The target is Hydrolase 3 incomplete domain containing protein, from Pandoravirus.

Target sequence: MNDMETSPHSYPASLVVVFDLDDTLVRYTKRGAKVPRETWHALRRLHENGVQLYVVSYNPAAPFLVAQLGLSKYIDYIVTGVPPRTNLLDVLTTRVDLPPWFLYIDDRADNIKEIEAQWTEAECALVGPETTVSCQFIVEIILGS

Starting minibinder: MFFIYAFRPKEFEEIPKKVYERIEKKFGPSVESLENNLSIYLLNPEFEKAFYKIYEEVVEESQ

Predicted starting complex, target first:
């Protein structure tokens, strides 16, 4: 049965997605940082549909990596800084319109617990090492919520 | 040494340019190579240390 296909017009109005960078959008090998093909495609599709895409990262080089990896045209705002994760989200709320409901995607469960405690309407998803942020991954968060 | 940066990537152009130009002058990797391969260069701990020092200097000078 295939009656739950996502199209540009099926995204919730004013959808916002907040991502961690390292081990979420970007994977590391001994040859440096890479964006998986499915993740690249997902960011492009979300961007084409007017979804606001934000990055929060403890990595001070995040802006350089976003530029190196060709992501600058898809990411609408970046916040970098030091733990805890709520520090970065608090800053984000002062710079952009962050609605009460947004998707939060991170590879670390401790970050997710911090976000859930403070942003109780946020829909958080854990990206494990065997998983990739893809269009399907995003759709499953939205539909399973 | 690190502090919070918050910005739109489309507006963040001058700081990377200044950082890469300064690295090119001091160490030799070209701006083009740095722009395309930074994550590989950062695997070297001595380069990483120099990169963050220069980055911090450029940010401080821009304020």
């Amino acid at each position: 049965m295939n009656d739950m296909e996502t199209s540009p017009h099926s995204y919730p109005a004013s959808l916002v997605v907040v991502f961690d960078l390292d081990d979420t959008l970007v994977r590391y090998t001994k040859r440096g940082a890479k964006v998986p093909r499915e993740t690249w495609h997902a960011l492009r599709r979300l961007h084409e549909n007017g979804v606001q895409l934000y990055v929060v990262s403890y990595n001070p080089a995040a802006p350089f990596l976003v530029a190196q990896l060709g992501l600058s045209k898809y990411i609408d705002y970046i916040v970098t800084g030091v733990p805890p994760r709520t520090n970065l989200l608090d800053v984000l709320t002062t710079r952009v319109d962050l609605p009460p409901w947004f998707l939060y995607i991170d590879d670390r469960a401790d970050n997710i617990k911090e976000i859930e405690a403070q942003w109780t309407e946020a829909e958080c998803a854990l990206v494990g090492p065997e998983t990739t942020v893809s269009c399907q991954f995003i759709v499953e968060i939205i539909l399973g919520s | 040494m690190f502090f919070i940066y918050a910005f739109r990537p489309k507006e963040f152009e001058e700081i990377p340019k200044k950082v890469y130009e300064r690295i090119e002058k001091k160490f030799g990797p070209s701006v083009e190579s740095l722009e395309n391969n930074l994550s590989i260069y950062l695997l070297n701990p001595e380069f990483e240390k120099a990169f963050y020092k220069i980055y911090e200097e450029v940010v401080e000078e821009s304020q």

All structures and binding changes here are computer predictions, not measurements.

Problem: Binder Val19, in the first helix, rests on target Phe64. Changing valine 19 to isoleucine leaves predicted binding about equal. True or false?

Solution: False; the mutant is predicted to bind far worse, with no reliable placement on the target. One extra carbon may crowd a tight space beside Phe64.

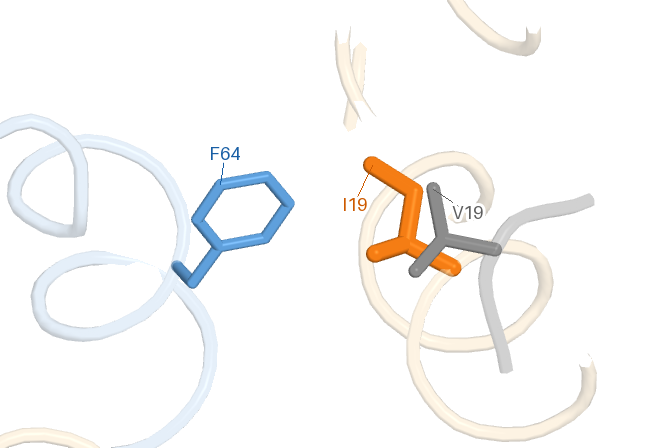
Valine 19 to isoleucine beside target Phe64, with the old side chain gray, the new one orange and the target blue. Here and below, any dashes link polar atoms that lie close in one sampled model; a bond that most other predictions lack is treated as absent in the text.

Problem: Determine whether predicted binding rises after phenylalanine 2 to tyrosine, proline 16 to valine, serine 39 to arginine and tyrosine 52 to histidine. Binder Phe2 touches target Pro60, Pro16 touches Phe64, and Tyr52 covers Pro60 and Ala61. Binder Ser39 hydrogen-bonds to target Ala33 and Gln68.

Solution: No, it falls steeply, and the binder's position becomes uncertain. Arginine may be too large for the serine's niche, but any of the mutations could contribute.

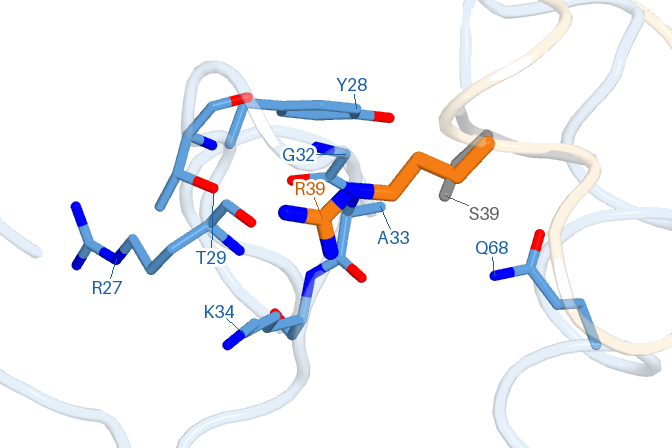
Serine 39 to arginine, overlaid on the earlier pose, near target Gly32, Ala33 and Gln68.

Problem: In the binder's first helix, Pro16 meets target Phe64, while Lys25 has no lasting contact. Does proline 16 to tyrosine with lysine 25 to glutamate bind worse than the running best?

Solution: No, it is predicted to bind better, and becomes the running best. Tyr16 reaches target Phe64, Ala67 and Gln68, and binder Tyr20 and Glu35 gain hydrogen bonds to Gln68. Broader coverage or a steadier helix could help, though the two mutations are not separated.

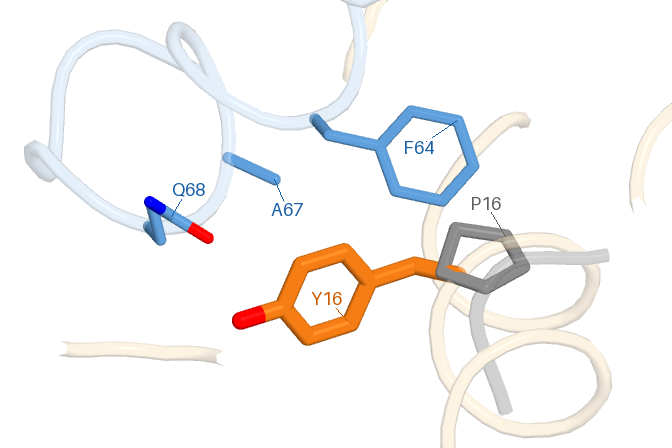
Proline 16 to tyrosine, with target Phe64, Ala67 and Gln68.

Problem: Binder Phe12 lies against target Pro63 and Phe64, and Leu38, in the second helix, also meets Phe64. Up, down or flat: how do phenylalanine 12 to asparagine and leucine 38 to asparagine affect binding?

Solution: Sharply down in the prediction, which finds no dependable binding arrangement. Small polar amides probably make poor replacements for the oily side chains around Phe64.

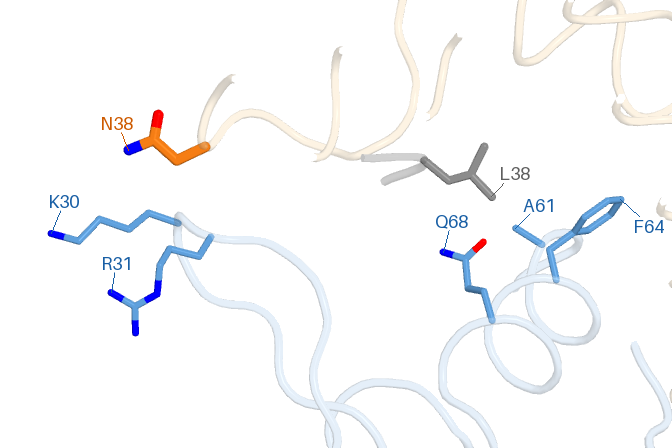
Leucine 38 to asparagine, overlaid on the earlier pose, near target Ala61, Phe64 and Gln68.

Problem: In the binder's opening loop, Phe2 now only grazes target Val82. How would phenylalanine 2 to valine change the interaction?

Solution: It is predicted to weaken it. Val2 makes no lasting contact, but losing so faint a touch does not readily explain the drop.

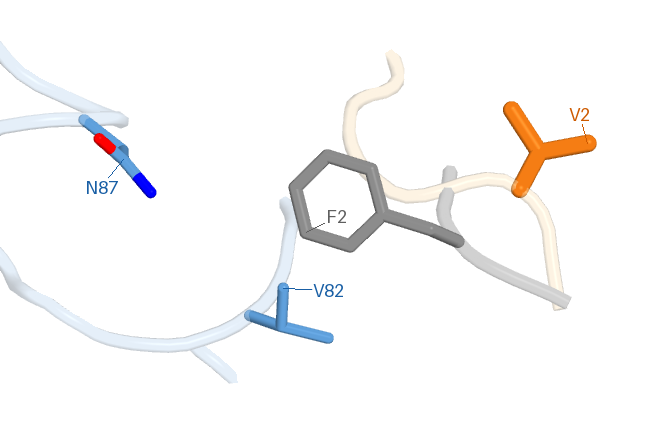
Phenylalanine 2 to valine, near target Val82 and Asn87.

Problem: The backbone of binder Glu35, in the second helix, hydrogen-bonds to target Gln68. The glutamate 35 to aspartate mutant and the running best bind about equally. True or false?

Solution: False; the mutant is predicted to bind worse. The backbone bond survives, but binder Tyr20 loses its own bond to Gln68. Aspartate suits helices less well and may shift the local geometry.

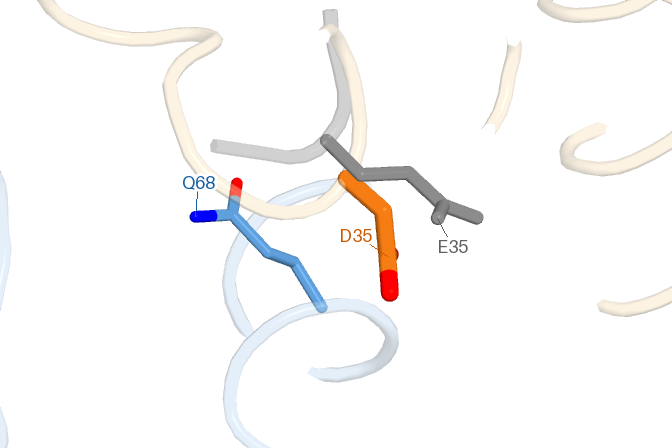
Glutamate 35 to aspartate, with target Gln68.

Problem: Binder Pro9 begins the first helix, against target Val66, Ser72, Ile75, Tyr77 and Ile78. Determine whether predicted binding rises after proline 9 to methionine.

Solution: Yes, it rises, and this mutant becomes the running best. Met9 gives up target Tyr77 but adds Pro63 and Asp76, forming a backbone hydrogen bond with the latter. Methionine has the backbone NH that proline lacks, and its flexible side chain probably fits this largely hydrophobic hollow well.

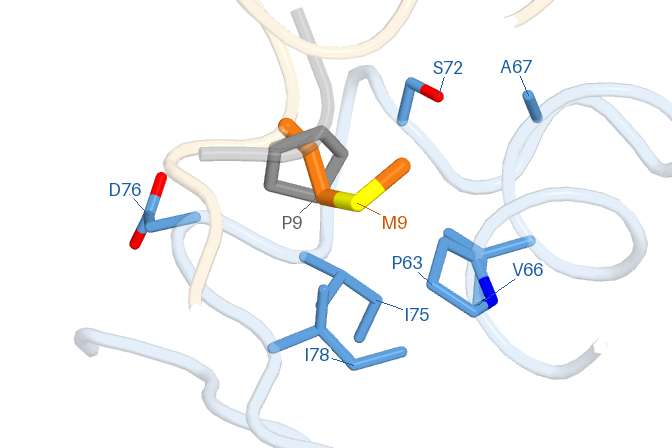
Proline 9 to methionine, among target Pro63, Val66, Ile75, Asp76 and Ile78.

Problem: Binder Ile23, in the first helix, makes no lasting target contact. Is the isoleucine 23 to valine mutant worse at binding than the running best?

Solution: No, it is predicted to be equivalent, and is not kept. Val23 also stays clear of the target, so the lost carbon apparently matters little.

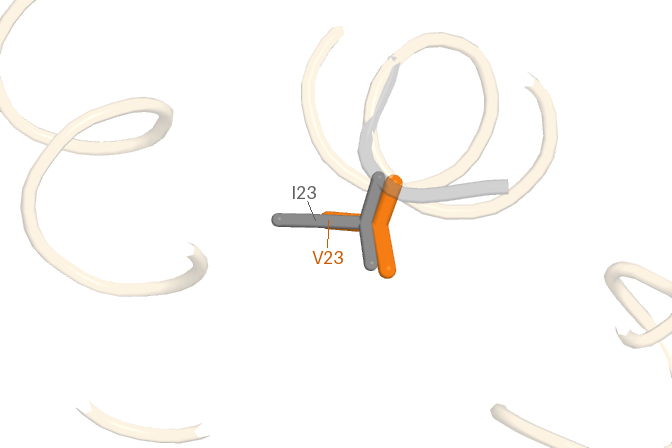
Isoleucine 23 to valine, with no target residue near enough to draw.

Problem: Binder Tyr16 touches target Phe64, Ala67 and Gln68, and Val19 touches Phe64; binder Asn44 and Glu48 lack steady contacts. Do tyrosine 16 to lysine, valine 19 to threonine, asparagine 44 to aspartate and glutamate 48 to lysine send binding up, down or leave it flat?

Solution: Predicted binding goes up, and all four carry forward. Lys16 and Thr19 both touch target Phe64, while Asp44 and Lys48 remain off the interface. Binder Leu38 regains a backbone hydrogen bond to target Gln68, and Ile4 reaches Leu88. Lysine's carbon stem can lie against a ring, and threonine preserves valine's shape, which may explain their fit. No single mutation can be credited.

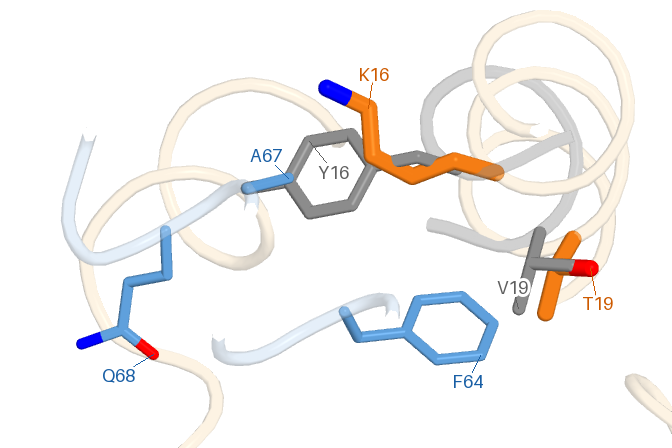
Tyrosine 16 to lysine and valine 19 to threonine, with target Phe64, Ala67 and Gln68.

Problem: Binder Glu35 now only brushes target Gln68. How would glutamate 35 to glutamine change the interaction?

Solution: The prediction suggests no real change, so the running best stands. Gln35 makes the same faint contact, and the charge here seems dispensable.

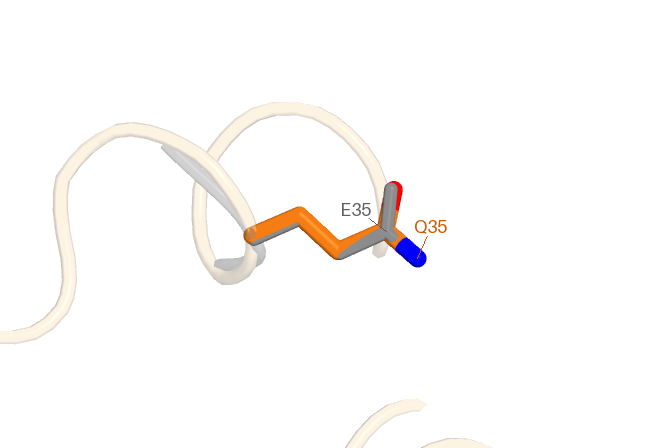
Glutamate 35 to glutamine, with no target residue near enough to draw.

Problem: Binder Met1 touches target Pro60, Phe3 skims Thr80 and Gly81, Ala6 meets Tyr77 and Arg95, and Phe51 meets Phe64. Methionine 1 to phenylalanine, phenylalanine 3 to methionine, alanine 6 to phenylalanine and phenylalanine 51 to glutamate together leave binding about equal. True or false?

Solution: False; predicted binding is far worse. Phe6 adds target Val91 and Val96, and Met3 stays marginal, but Phe1 and Glu51 lose their contacts. Binder Thr19 also leaves target Phe64. Putting a charge into the cluster around that ring is a plausible cause, though not an isolated one.

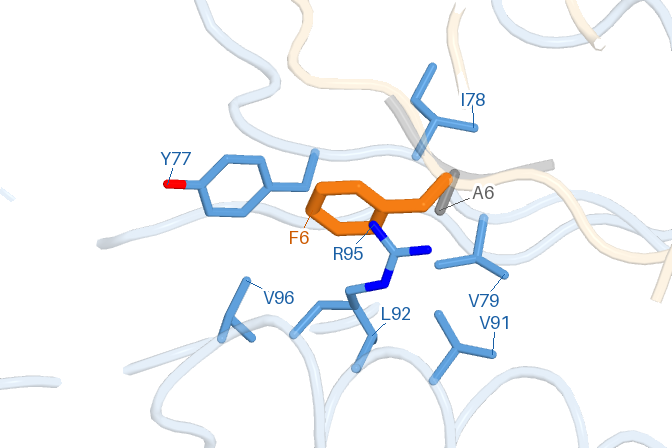
Alanine 6 to phenylalanine, near target Tyr77, Val91, Arg95 and Val96.

Problem: Binder Lys16 and Phe51 flank target Phe64, Glu35 brushes Gln68, and Tyr52 covers Pro60 and Ala61. Determine whether binding rises after lysine 16 to asparagine, glutamate 35 to alanine, phenylalanine 51 to valine and tyrosine 52 to arginine.

Solution: No, it is predicted to fall steeply, with no trustworthy placement. Shortening two neighbors of Phe64 while adding a charge beside Pro60 may undo the hydrophobic fit.

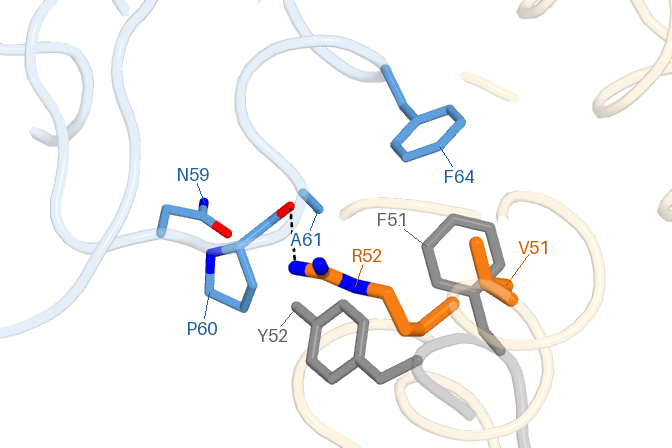
Tyrosine 52 to arginine and phenylalanine 51 to valine, near target Pro60, Ala61 and Phe64.

Problem: Binder Ile4 sits against target Asn87, Leu88 and Val91, and Glu35 is at the fringe of Gln68. Is isoleucine 4 to leucine with glutamate 35 to asparagine worse than the running best?

Solution: No, predicted binding is equivalent, and neither is adopted. Leu4 retains only target Val91, and Asn35 stays peripheral. The lost contacts seem to contribute little.

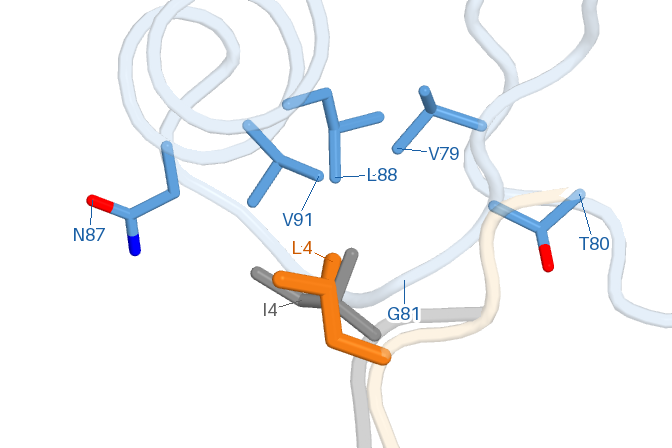
Isoleucine 4 to leucine, near target Asn87, Leu88 and Val91.

Problem: On the binder's strand, Ala6 touches target Tyr77 and Arg95, and Phe7 pairs its backbone with Ile78. Binder Ser39 bonds to target Ala33 and Gln68, and Phe51 meets Phe64. Up, down or flat for alanine 6 to valine, phenylalanine 7 to glutamine, serine 39 to glycine and phenylalanine 51 to methionine?

Solution: Flat, by prediction, so the running best remains. Val6 adds target Val79, Gln7 keeps the backbone pairing, and Met51 still meets Phe64. Gly39 loses the serine's hydrogen bonds, perhaps offset by new packing elsewhere, such as binder Leu38 on target Leu65.

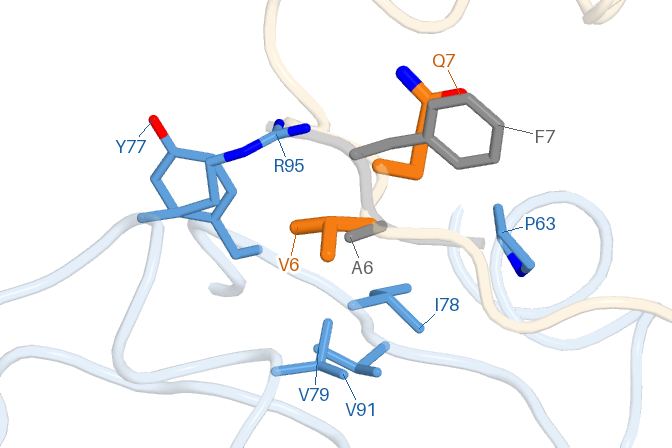
Alanine 6 to valine and phenylalanine 7 to glutamine, near target Pro63, Tyr77, Ile78, Val79 and Arg95.

Problem: Binder Met1 touches target Pro60, while Leu38 meets Phe64 and bonds through its backbone to Gln68. How would methionine 1 to valine with leucine 38 to tryptophan change the interaction?

Solution: It is predicted to weaken it greatly. Val1 loses contact, and Trp38 trades target Phe64 for Leu65, Gln68 and Leu69. Binder Ser39 loses its hold on target Ala33, suggesting that the bulky ring displaces its neighbor.

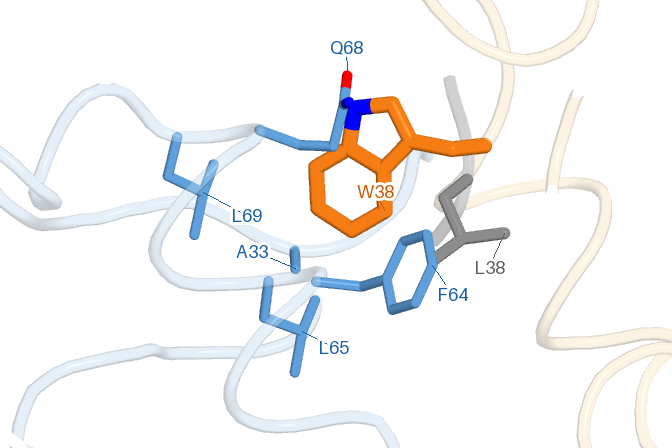
Leucine 38 to tryptophan, near target Ala33, Phe64, Leu65, Gln68 and Leu69.

Problem: Binder Met9 fills the hollow by target Val66 and bonds to Asp76; Leu38 contacts Phe64 and Gln68. Methionine 9 to proline with leucine 38 to tyrosine binds about as well as the running best. True or false?

Solution: False; it is predicted to bind far worse. Pro9 loses target Pro63, Val66 and the Asp76 bond, reversing an earlier gain. Tyr38 still touches target Phe64 but loses the Gln68 bond, which may add to the cost.

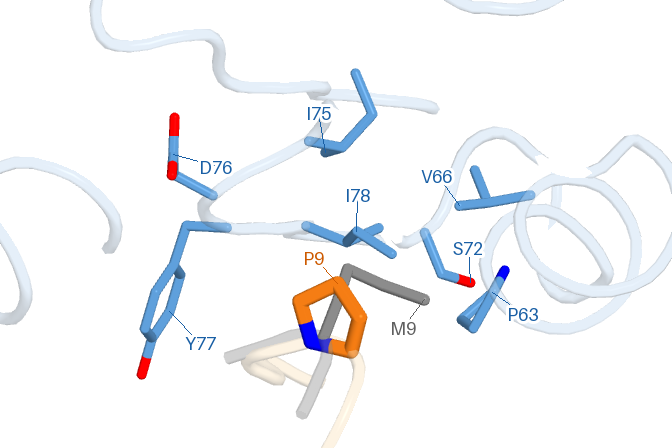
Methionine 9 to proline, near target Pro63, Val66, Ile75, Asp76 and Ile78.

Problem: Binder Arg8 touches target Tyr77, Ser39 bonds to Ala33 and Gln68, Leu43 grazes Lys30, and Tyr52 covers Pro60 and Ala61. Determine whether binding rises after arginine 8 to leucine, serine 39 to threonine, leucine 43 to aspartate and tyrosine 52 to methionine.

Solution: No, predicted binding drops sharply. Leu8 keeps target Tyr77 and Met52 keeps Pro60, but Asp43 makes no contact, and both Thr39 and Leu38 are left without hydrogen bonds to the target. Since glycine was tolerated at 39, crowding by threonine may matter more than the serine's lost bonds, though the other mutations could be responsible.

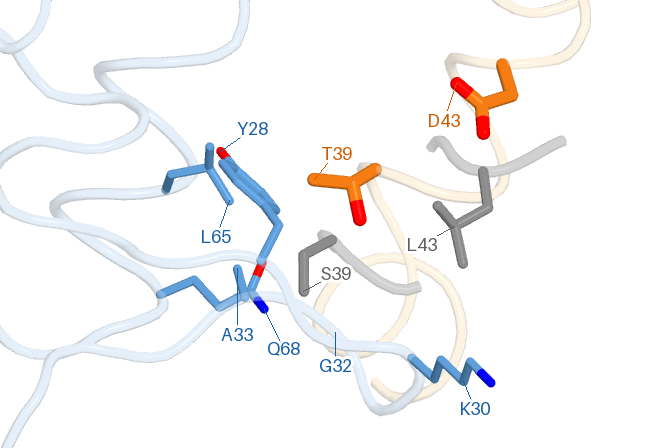
Serine 39 to threonine and leucine 43 to aspartate, near target Tyr28, Lys30, Ala33, Leu65 and Gln68.

Problem: Binder Ile4 meets target Asn87, Leu88 and Val91, and Tyr52 meets Pro60 and Ala61. Is isoleucine 4 to alanine with tyrosine 52 to leucine worse than the running best?

Solution: No, the two are predicted to be equivalent, and the running best stays. Ala4 only skims the target, while Leu52 keeps target Pro60. Neither position seems to need its full bulk.

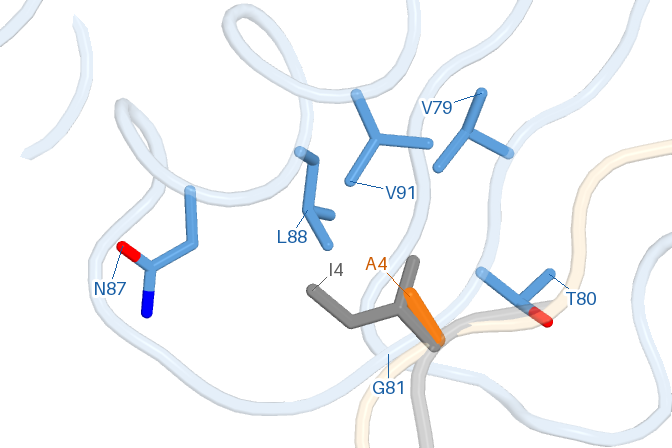
Isoleucine 4 to alanine, near target Thr80, Asn87, Leu88 and Val91.

The best design overall carries Met9, Lys16, Thr19, Glu25, Asp44 and Lys48. It is predicted to bind far better than the start, with a confidently modelled interface.

Final minibinder: MFFIYAFRMKEFEEIKKKTYERIEEKFGPSVESLENNLSIYLLDPEFKKAFYKIYEEVVEESQ

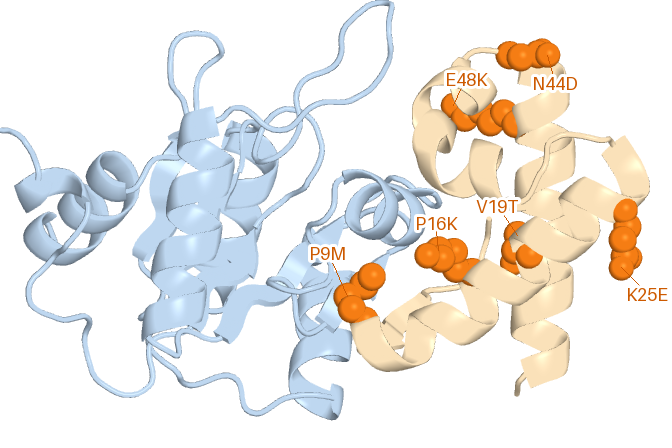
The final complex, with the target pale blue, the binder pale orange and side chains that differ from the start as orange spheres.

The predictions favor a close, largely hydrophobic enclosure of target Phe64, built from binder Phe12, Lys16, Thr19, Tyr20, Leu38, Phe51 and Tyr55. They favor a side chain no larger than valine or threonine at 19, leucine at 38, and a sizeable nonpolar residue at 51 and, beside target Pro60, at 52. A second anchor pairs the backbone of binder residues 5 and 7 with target Thr80 and Ile78, and methionine at 9 extends it to Asp76 while filling the neighboring hollow. Near target Ala33 and Gln68, binder position 39 seems best kept as small as serine or glycine, whereas position 4 is forgiving.

Single mutations argue against isoleucine at 19, proline at 9, valine at 2 and aspartate at 35. Combined mutants suggest, less certainly, avoiding large rings at 38, extra bulk at 39, and short polar or charged replacements for the hydrophobic residues at 12, 38 and 51.